Interviewer: The target is a YciI-like protein from Salegentibacter: MNYFILKYSLIPTYMEERGKYRDEHLKLAKDYAERGLLVIGGALADPADEAILVFKTESEKEVAEFARKDPYVQNGLIAKTEIRKWNVVIGNCFEG

The starting nanobody, numbered sequentially along its chain, is: EVQLVESGGGLVQAGGSLRLSCVASGITIGNHLMAWYRQPPGNERDWVATILRDEIDYADSVKGRFTVSRDNAKNTLYLQMNSLEPEDTATYYCWDFKENIWGQGTLVTVSS

Co-folded model of the target and the binder:
């Protein structure tokens, strides 16, 4: 199991447009969280111009699959998508 | 200007092969999350394959027949399609998820 960051750059109208897709997005995210794959996720504040999702998965393939299935990505709410492996060293949410 | 341009589509008989290219300009596609999609006539776009760095995943319907590769020196993503079937007839698109850019598509027609 490895840690990965999925970073979304949100379009300027994200807050206005997300309502149509939010239920489906949260259903996908909750499914991954219940399976122990999505550790924590959310949008930045002031402004809400990025979202950060942290995954604990076997490979970045599972993170890529999440992004591909994400209705926010599919419907153009995400201007840029990046996935990076994260060498986690310290924190109270993992056993290092 | 950032662009993806697909090419290599055409008419081919069932059992044949084609190699599609997706050439990027204005960006370096390097290790981006990218995908091939296809849109059969009168239908929605279907996922074909995804590449992130060196990891590649395929839809079940194309596994073993289609191969994705990326040539960073030419800034190009490829889709090698073998053992083509009439059901593979579609417009094929590449998508760069990192930049959220689609190409214009290239038509593949597989005749029986």
């Amino acid at each position: 199991m490895n840690y990965f960051i999925l970073k979304y750059s949100l379009i300027p109208t994200y807050m206005e447009e997300r309502g149509k897709y939010r239920d489906e997005h949260l259903k996908l995210a909750k499914d991954y969280a219940e399976r122990g794959l999505l550790v924590i996720g959310g949008a930045l504040a002031d402004p809400a111009d990025e979202a950060i999702l942290v995954f604990k998965t076997e490979s970045e393939k599972e993170v890529a699959e999440f992004a591909r299935k994400d209705p926010y990505v599919q419907n153009g709410l995400i201007a840029k998508t990046e996935i990076r492996k994260w060498n986690v060293v310290i924190g109270n949410c993992f056993e290092g | 200007e950032v662009q993806l341009v697909e090419s290599g589509g055409g008419l081919v008989q069932a059992g044949g092969s084609l190699r599609l290219s997706c050439v990027a300009s204005g960006i370096t596609i390097g290790n981006h999350l990218m995908a091939w999609y296809r849109q059969p006539p009168g239908n929605e776009r279907d996922w074909v394959a995804t590449i992130l760095r060196d990891e590649i995943d395929y839809a079940d319907s194309v596994k073993g027949r289609f191969t994705v590769s990326r040539d960073n020196a030419k800034n190009t993503l490829y889709l090698q399609m073998n053992s083509l079937e009439p059901e593979d007839t579609a417009t094929y698109y590449c998508w760069d998820f990192k930049e959220n850019i689609w190409g214009q598509g290239t038509l593949v027609t597989v005749s029986s």

Designer: Every effect described here rests on a computed assessment of a predicted structure, with nothing measured.

Interviewer: What does T50V+R53G do in the binder's CDR2?

Designer: It is predicted to be strongly deleterious, so the starting design remains the template. Binder Thr50 only grazes target Arg68, but Arg53 forms a salt bridge with target Glu60 and a hydrogen bond to the Ile83 backbone. The mutant cannot be placed reliably. Losing arginine is the likelier cause, though the mutations are not separated.

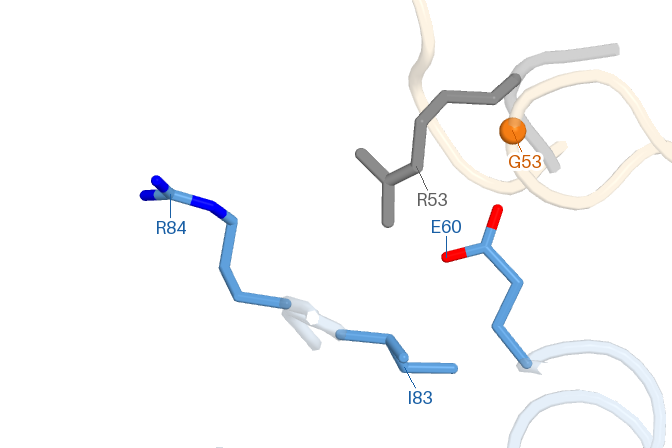
R53G laid onto the template's pose near Glu60, Ile83 and Arg84, with the old side chain gray, the new orange and target residues blue. Throughout, dashed lines are the polar contacts of just the one model drawn; the description keeps to bonds found in a majority of the models.

Interviewer: And K98W+E99K, in CDR3?

Designer: Computed binding goes down. In the template, Lys98 pairs with target Glu82 and Glu99 with target Lys80. Both salt bridges disappear, as does the backbone hydrogen bond from position 98 to target Thr81. Trp98 merely rests against Glu82, and Lys99 skims Ala79, probably a poor exchange for complementary charges.

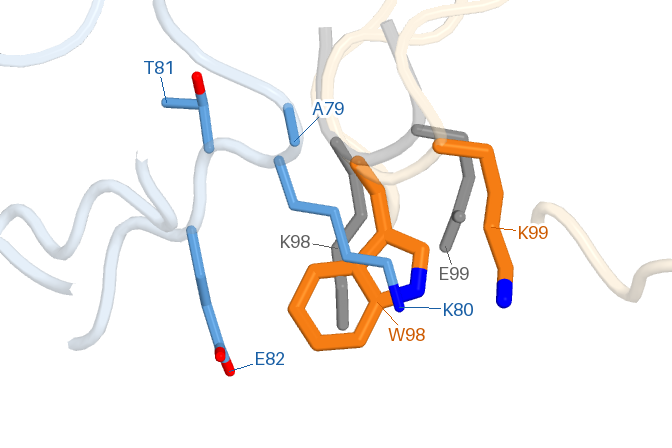
K98W+E99K beside target Lys80, Thr81 and Glu82.

Interviewer: How about L52I+F97Y?

Designer: That is predicted to be neutral, and the template stays. Like leucine, Ile52 sits against target Glu60 and Ile83. Tyr97 keeps phenylalanine's contacts with target Arg68 and Val73 and its backbone bond to Thr81. Binder Arg53 ends up near the like charge of target Arg84, but these conservative swaps otherwise change little.

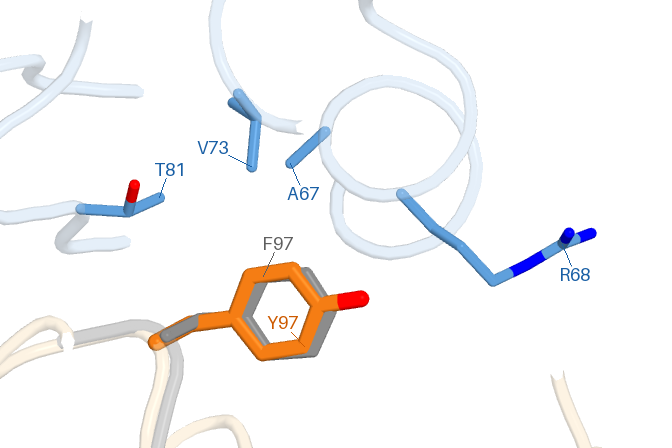
F97Y with target Arg68, Val73 and Thr81.

Interviewer: What happens with F97H+E99D?

Designer: Computed binding goes up, and this mutant becomes the template. His97 keeps target Val73, trades Arg68 for Ala67 and loses the backbone bond to Thr81. Asp99 preserves the salt bridge to target Lys80, while binder Asp57 now lies near the like-charged target Glu65. The smaller side chains may fit better, but the contacts do not clearly explain the gain.

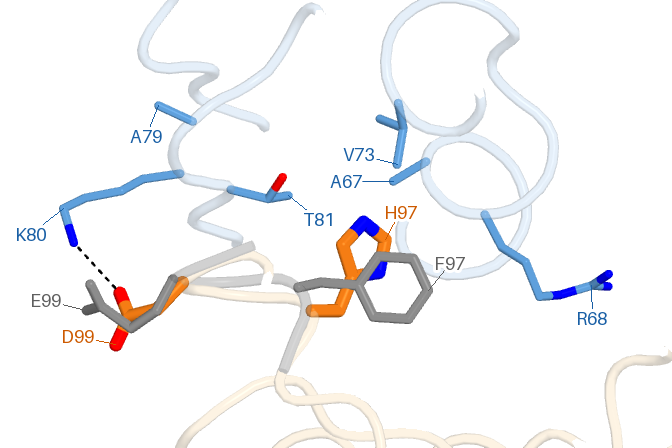
F97H+E99D among target Ala67, Arg68, Val73 and Lys80.

Interviewer: What about L52F alone?

Designer: It is predicted to be strongly deleterious. Binder Leu52 nestles against target Glu60 and Ile83, and with phenylalanine there, no dependable complex emerges. I infer that this spot suits a branched aliphatic side chain and lacks room for a rigid ring.

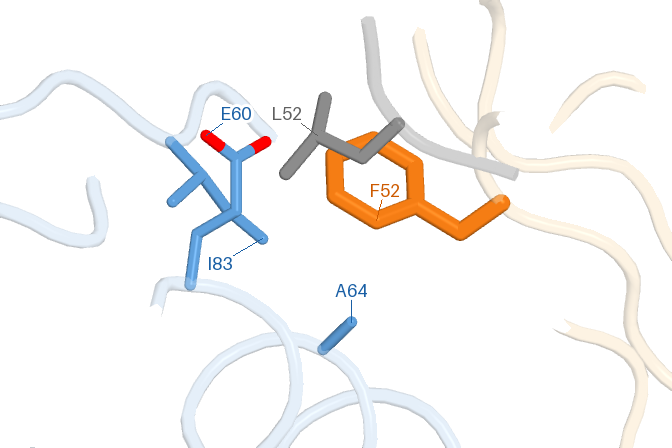
L52F near target Glu60, Ala64 and Ile83.

Interviewer: Back in CDR3, what does K98T do?

Designer: The mutation is predicted to be beneficial and joins the template. Thr98 gives up the salt bridge to target Glu82, but keeps the backbone pairing with Thr81, adds a hydrogen bond to that backbone and leans on Lys80. A short hydroxyl-bearing side chain seems well suited to this target strand. Binder His97 also gains contact with Thr81, while Asp57 loses both its salt bridge to target Lys61 and its proximity to Glu65.

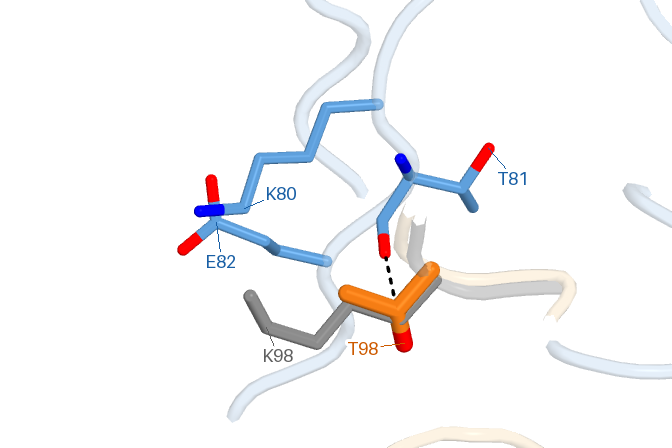
K98T alongside target Lys80, Thr81 and Glu82.

Interviewer: Suppose H97F restores the phenylalanine.

Designer: Computed binding goes down. Binder His97 touches target Ala67, Val73 and Thr81, whereas Phe97 keeps Val73 and returns to Arg68, leaving the others. This isolates a preference for histidine in this template, perhaps because its smaller, polar ring sits better beside Thr81.

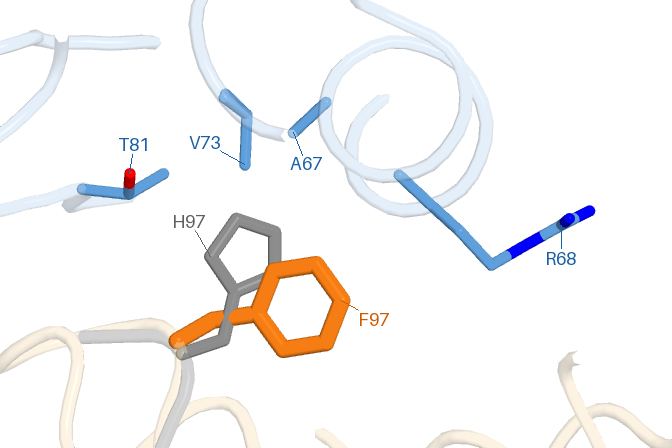
H97F amid target Ala67, Arg68, Val73 and Thr81.

Interviewer: And L52F+D99Y?

Designer: The pair is predicted to be strongly deleterious. The mutant has no trustworthy placement, where the template has Leu52 against target Glu60 and Ile83, and Asp99 now just brushing Ala79 and Lys80. L52F alone has the same effect, so this says little about tyrosine at 99.

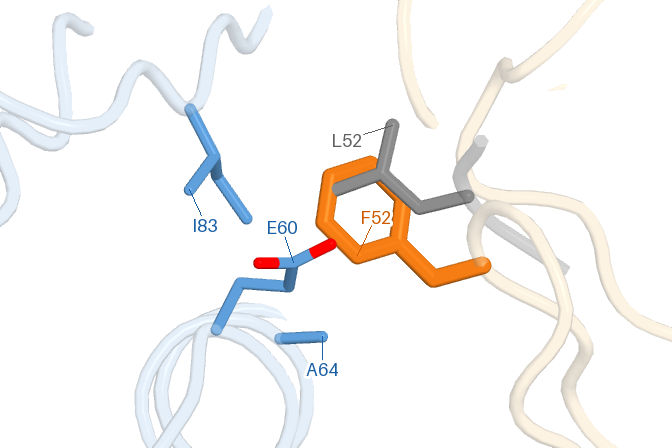
L52F, from the double mutant, by target Glu60 and Ile83.

Interviewer: What does T98Y give?

Designer: Computed binding goes down sharply. Tyr98 retains backbone pairing with target Thr81 and lies against Thr81 and Glu82, but loses threonine's additional hydrogen bond and its Lys80 contact. Binder Asp57 regains its salt bridge to target Lys61, along with the nearby like charge of Glu65. Together with the tryptophan mutant, this suggests that bulky rings fit poorly along this strand.

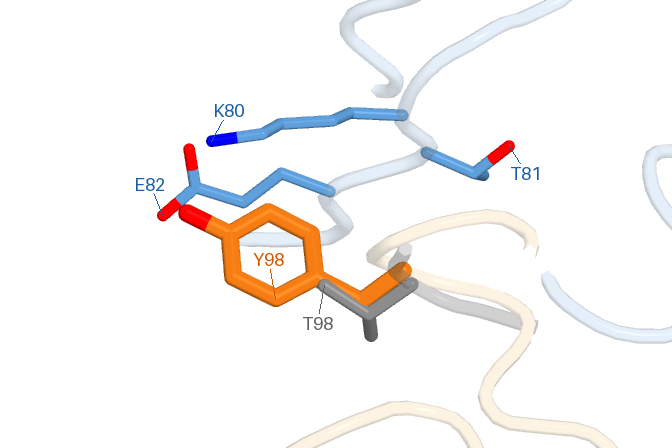
T98Y next to target Lys80, Thr81 and Glu82.

Interviewer: How does E55P+D57M fare in CDR2?

Designer: It is predicted to be deleterious. Binder Glu55 hydrogen-bonds to target Ser59 and rests on Glu60; Pro55 does neither and touches Lys61 instead. Met57 contacts Lys61 as aspartate does, and binder Arg53 settles against Glu60. Proline may constrain the loop, or removing both acids beside a lysine may be costly.

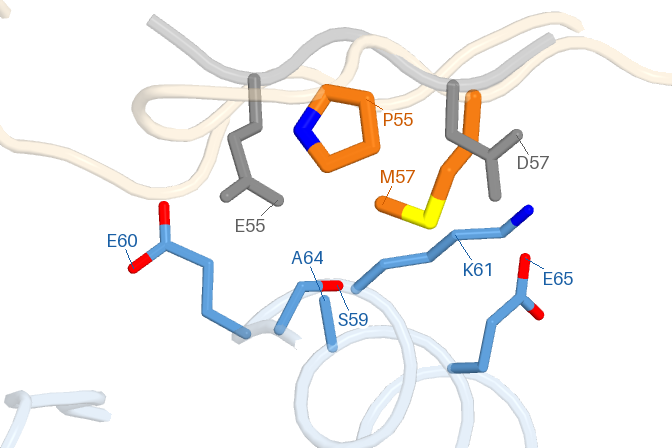
E55P+D57M facing target Ser59, Glu60 and Lys61.

Interviewer: What if the mutation is R53K?

Designer: Computed binding goes down. Lys53 keeps the salt bridge to target Glu60 but loses the hydrogen bond to the Ile83 backbone. Positive charge alone appears insufficient: arginine's broad guanidinium group can serve both partners at once.

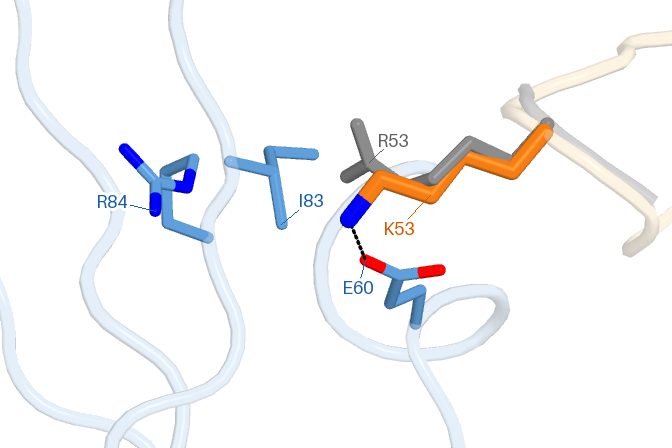
R53K with target Glu60, Ile83 and Arg84.

Interviewer: And E55L+D57E?

Designer: This mutant is predicted to be neutral and is not kept. Leu55 forfeits the hydrogen bond to target Ser59 but lies against Glu60 and Lys61, while the longer Glu57 forms a salt bridge with Lys61. Gains and losses may cancel, and an acid at 55 is apparently not essential.

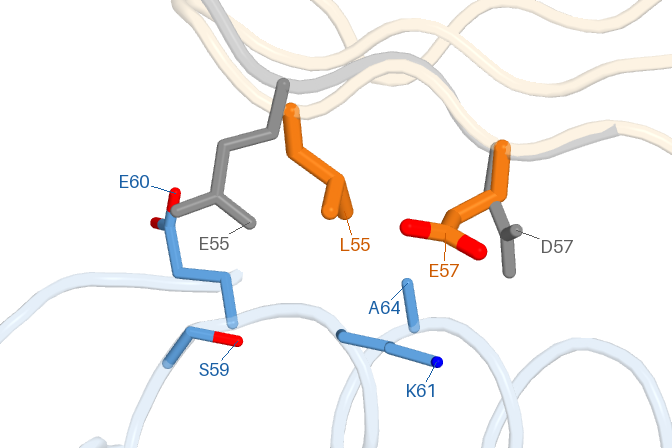
E55L+D57E beside target Ser59, Glu60 and Lys61.

Interviewer: What comes of E55D+I56Y?

Designer: Computed binding is essentially unchanged, so the template stands. Asp55 loses the bond to target Ser59 and sits near the like charge of Glu60. Tyr56, like isoleucine, hardly reaches target Lys61. The Ser59 bond again looks dispensable, and the ring at 56 is probably tolerated because that position is peripheral.

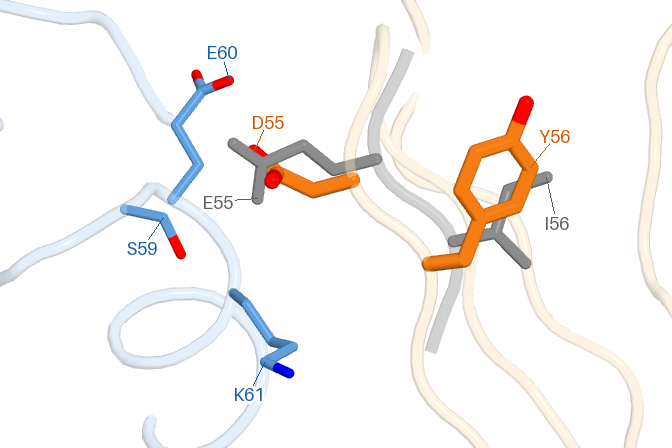
E55D+I56Y near target Ser59, Glu60 and Lys61.

Interviewer: What about L52I+I56E?

Designer: It is predicted to be beneficial, making this the new template. Ile52 keeps the contacts with target Glu60 and Ile83, Glu56 only grazes Lys61, and binder Glu55 gains a hydrogen bond to the Glu60 backbone. A subtle loop shift or longer-range attraction to Lys61 could be responsible, but neither mutation can be credited alone.

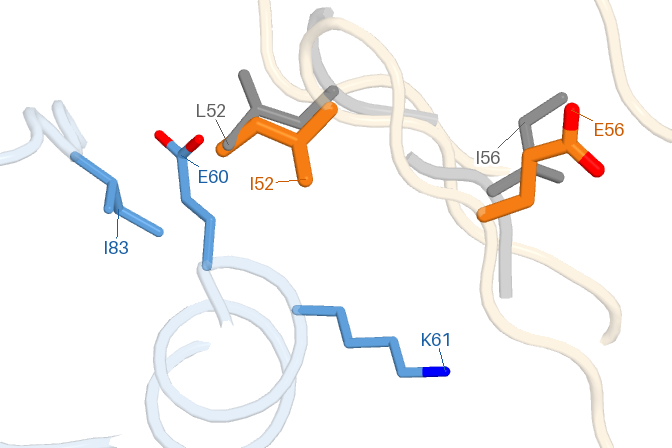
L52I+I56E with target Glu60, Lys61 and Ile83.

Interviewer: How do the reversions I52L+H97F behave?

Designer: Computed binding goes down. Leu52 touches the same target residues as isoleucine, while Phe97 again exchanges Ala67 and Thr81 for Arg68. Binder Asn100 gains a hydrogen bond to the target Ile78 backbone, which does not compensate. The result agrees with H97F alone, leaving leucine's share uncertain.

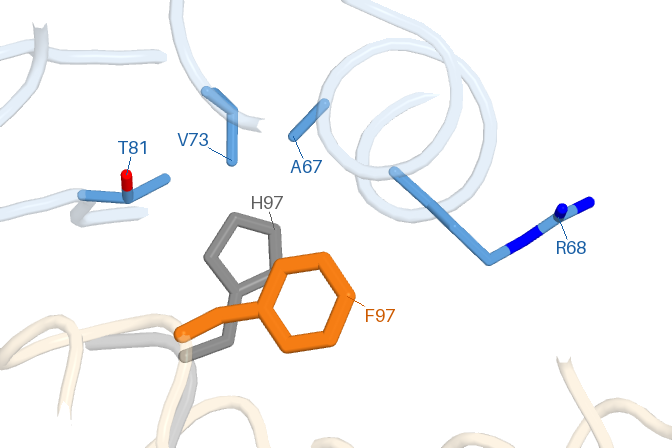
H97F, from the double reversion, near target Ala67, Arg68 and Thr81.

Interviewer: And I52M+R53D?

Designer: That is predicted to be strongly deleterious, with no credible binding arrangement. Met52 replaces the branched side chain against target Glu60 and Ile83. Asp53 puts a negative charge where arginine pairs with Glu60, and cannot donate its hydrogen bond to the Ile83 backbone. Repulsion is plausible, although methionine may contribute.

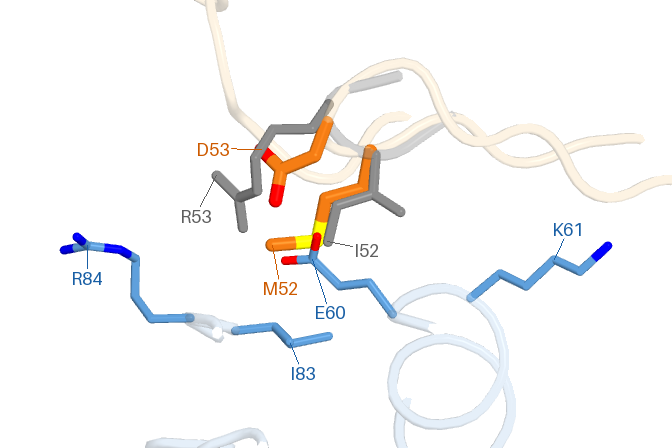
I52M+R53D laid onto the template's pose by target Glu60 and Ile83.

Interviewer: What is the effect of E55F+D57F?

Designer: Computed binding goes down steeply. In this template, Glu55 lies against target Ser59 and Glu60 and hydrogen-bonds to the Glu60 and Lys61 backbones, while Asp57 touches Lys61. The mutant's position becomes uncertain. Since leucine at 55 is tolerated with Glu57, I suspect ring bulk, the loss of both acids, or a combination.

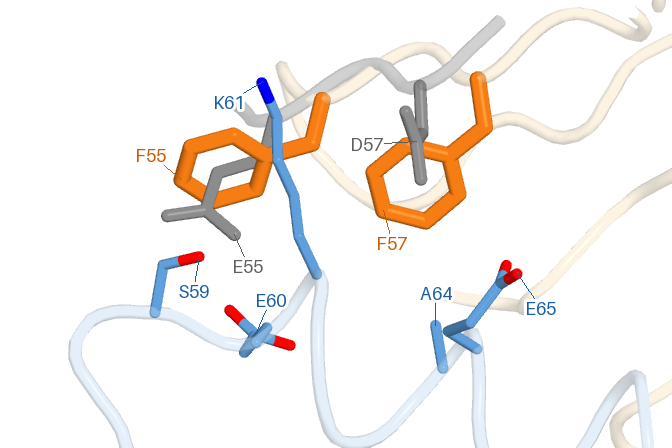
E55F+D57F with target Ser59, Glu60 and Lys61.

Interviewer: What about L33P+R53S, spanning CDR1 and CDR2?

Designer: It is predicted to be strongly deleterious, and the complex cannot be modelled with confidence. Binder Leu33 covers target Ala64, and proline could disturb both that contact and the local backbone. Ser53 is uncharged and probably too short to link target Glu60 and Ile83 as arginine does. Either mutation could be to blame.

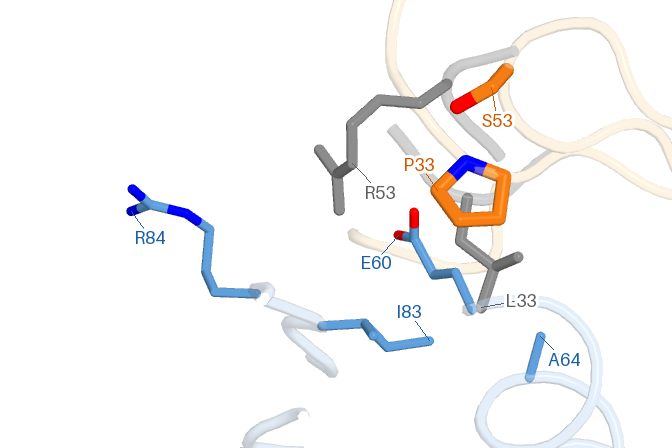
L33P+R53S near target Glu60, Ala64 and Ile83.

Interviewer: And E55Y+N100I?

Designer: Computed binding goes down a long way, with no convincing placement for the mutant. Tyr55 replaces the glutamate that bonds to the target Glu60 and Lys61 backbones, whereas binder Asn100 has only glancing contact with Ile78 and Ala79. That points toward the ring at 55, though N100I is not tested separately.

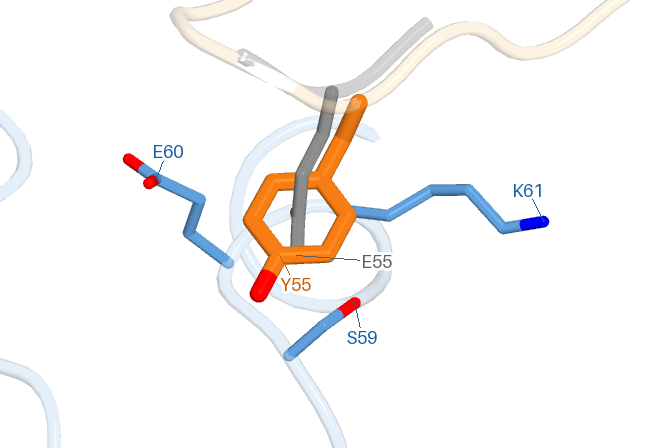
E55Y beside target Ser59, Glu60 and Lys61.

Interviewer: Which design comes out best overall?

Designer: The template carrying L52I+I56E+F97H+K98T+E99D. Its computed binding is far above that of the start, and its interface is predicted with confidence: EVQLVESGGGLVQAGGSLRLSCVASGITIGNHLMAWYRQPPGNERDWVATIIRDEEDYADSVKGRFTVSRDNAKNTLYLQMNSLEPEDTATYYCWDHTDNIWGQGTLVTVSS

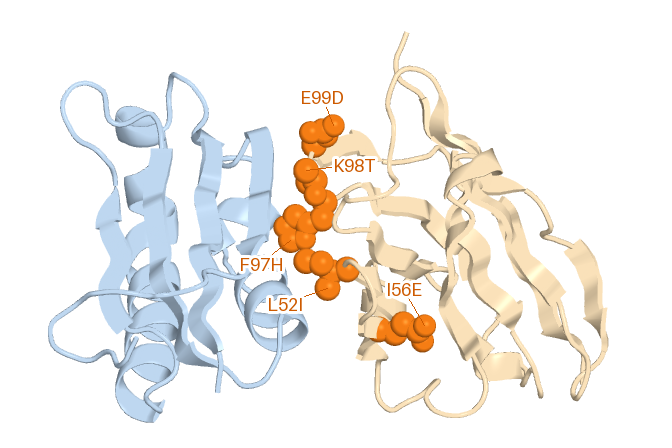
The final complex, with the target pale blue, the binder pale orange and side chains that differ from the start as orange spheres.

Interviewer: So what does this target want from a binder?

Designer: In CDR2, the predictions favor arginine at 53, linking target Glu60 to the Ile83 backbone, and isoleucine or leucine beside it at 52. The best design has acids at 55 to 57, around target Lys61, though these positions tolerate some substitution.

In CDR3, they favor histidine at 97 against target Ala67, Val73 and Thr81, and threonine at 98, bonded to the Thr81 backbone. Aspartate at 99 pairs with target Lys80, although its own benefit is not isolated. The remaining support comes from binder Leu33 on target Ala64, Trp95 on Val73, and framework Tyr37 and Trp47 on Arg68.

The predictions argue against replacing Arg53, even with lysine, and against aromatic rings at 52 or 98. On evidence from paired mutations only, they also discourage rings at 55 and 57, proline at 33 or 55, and a positive charge at 99.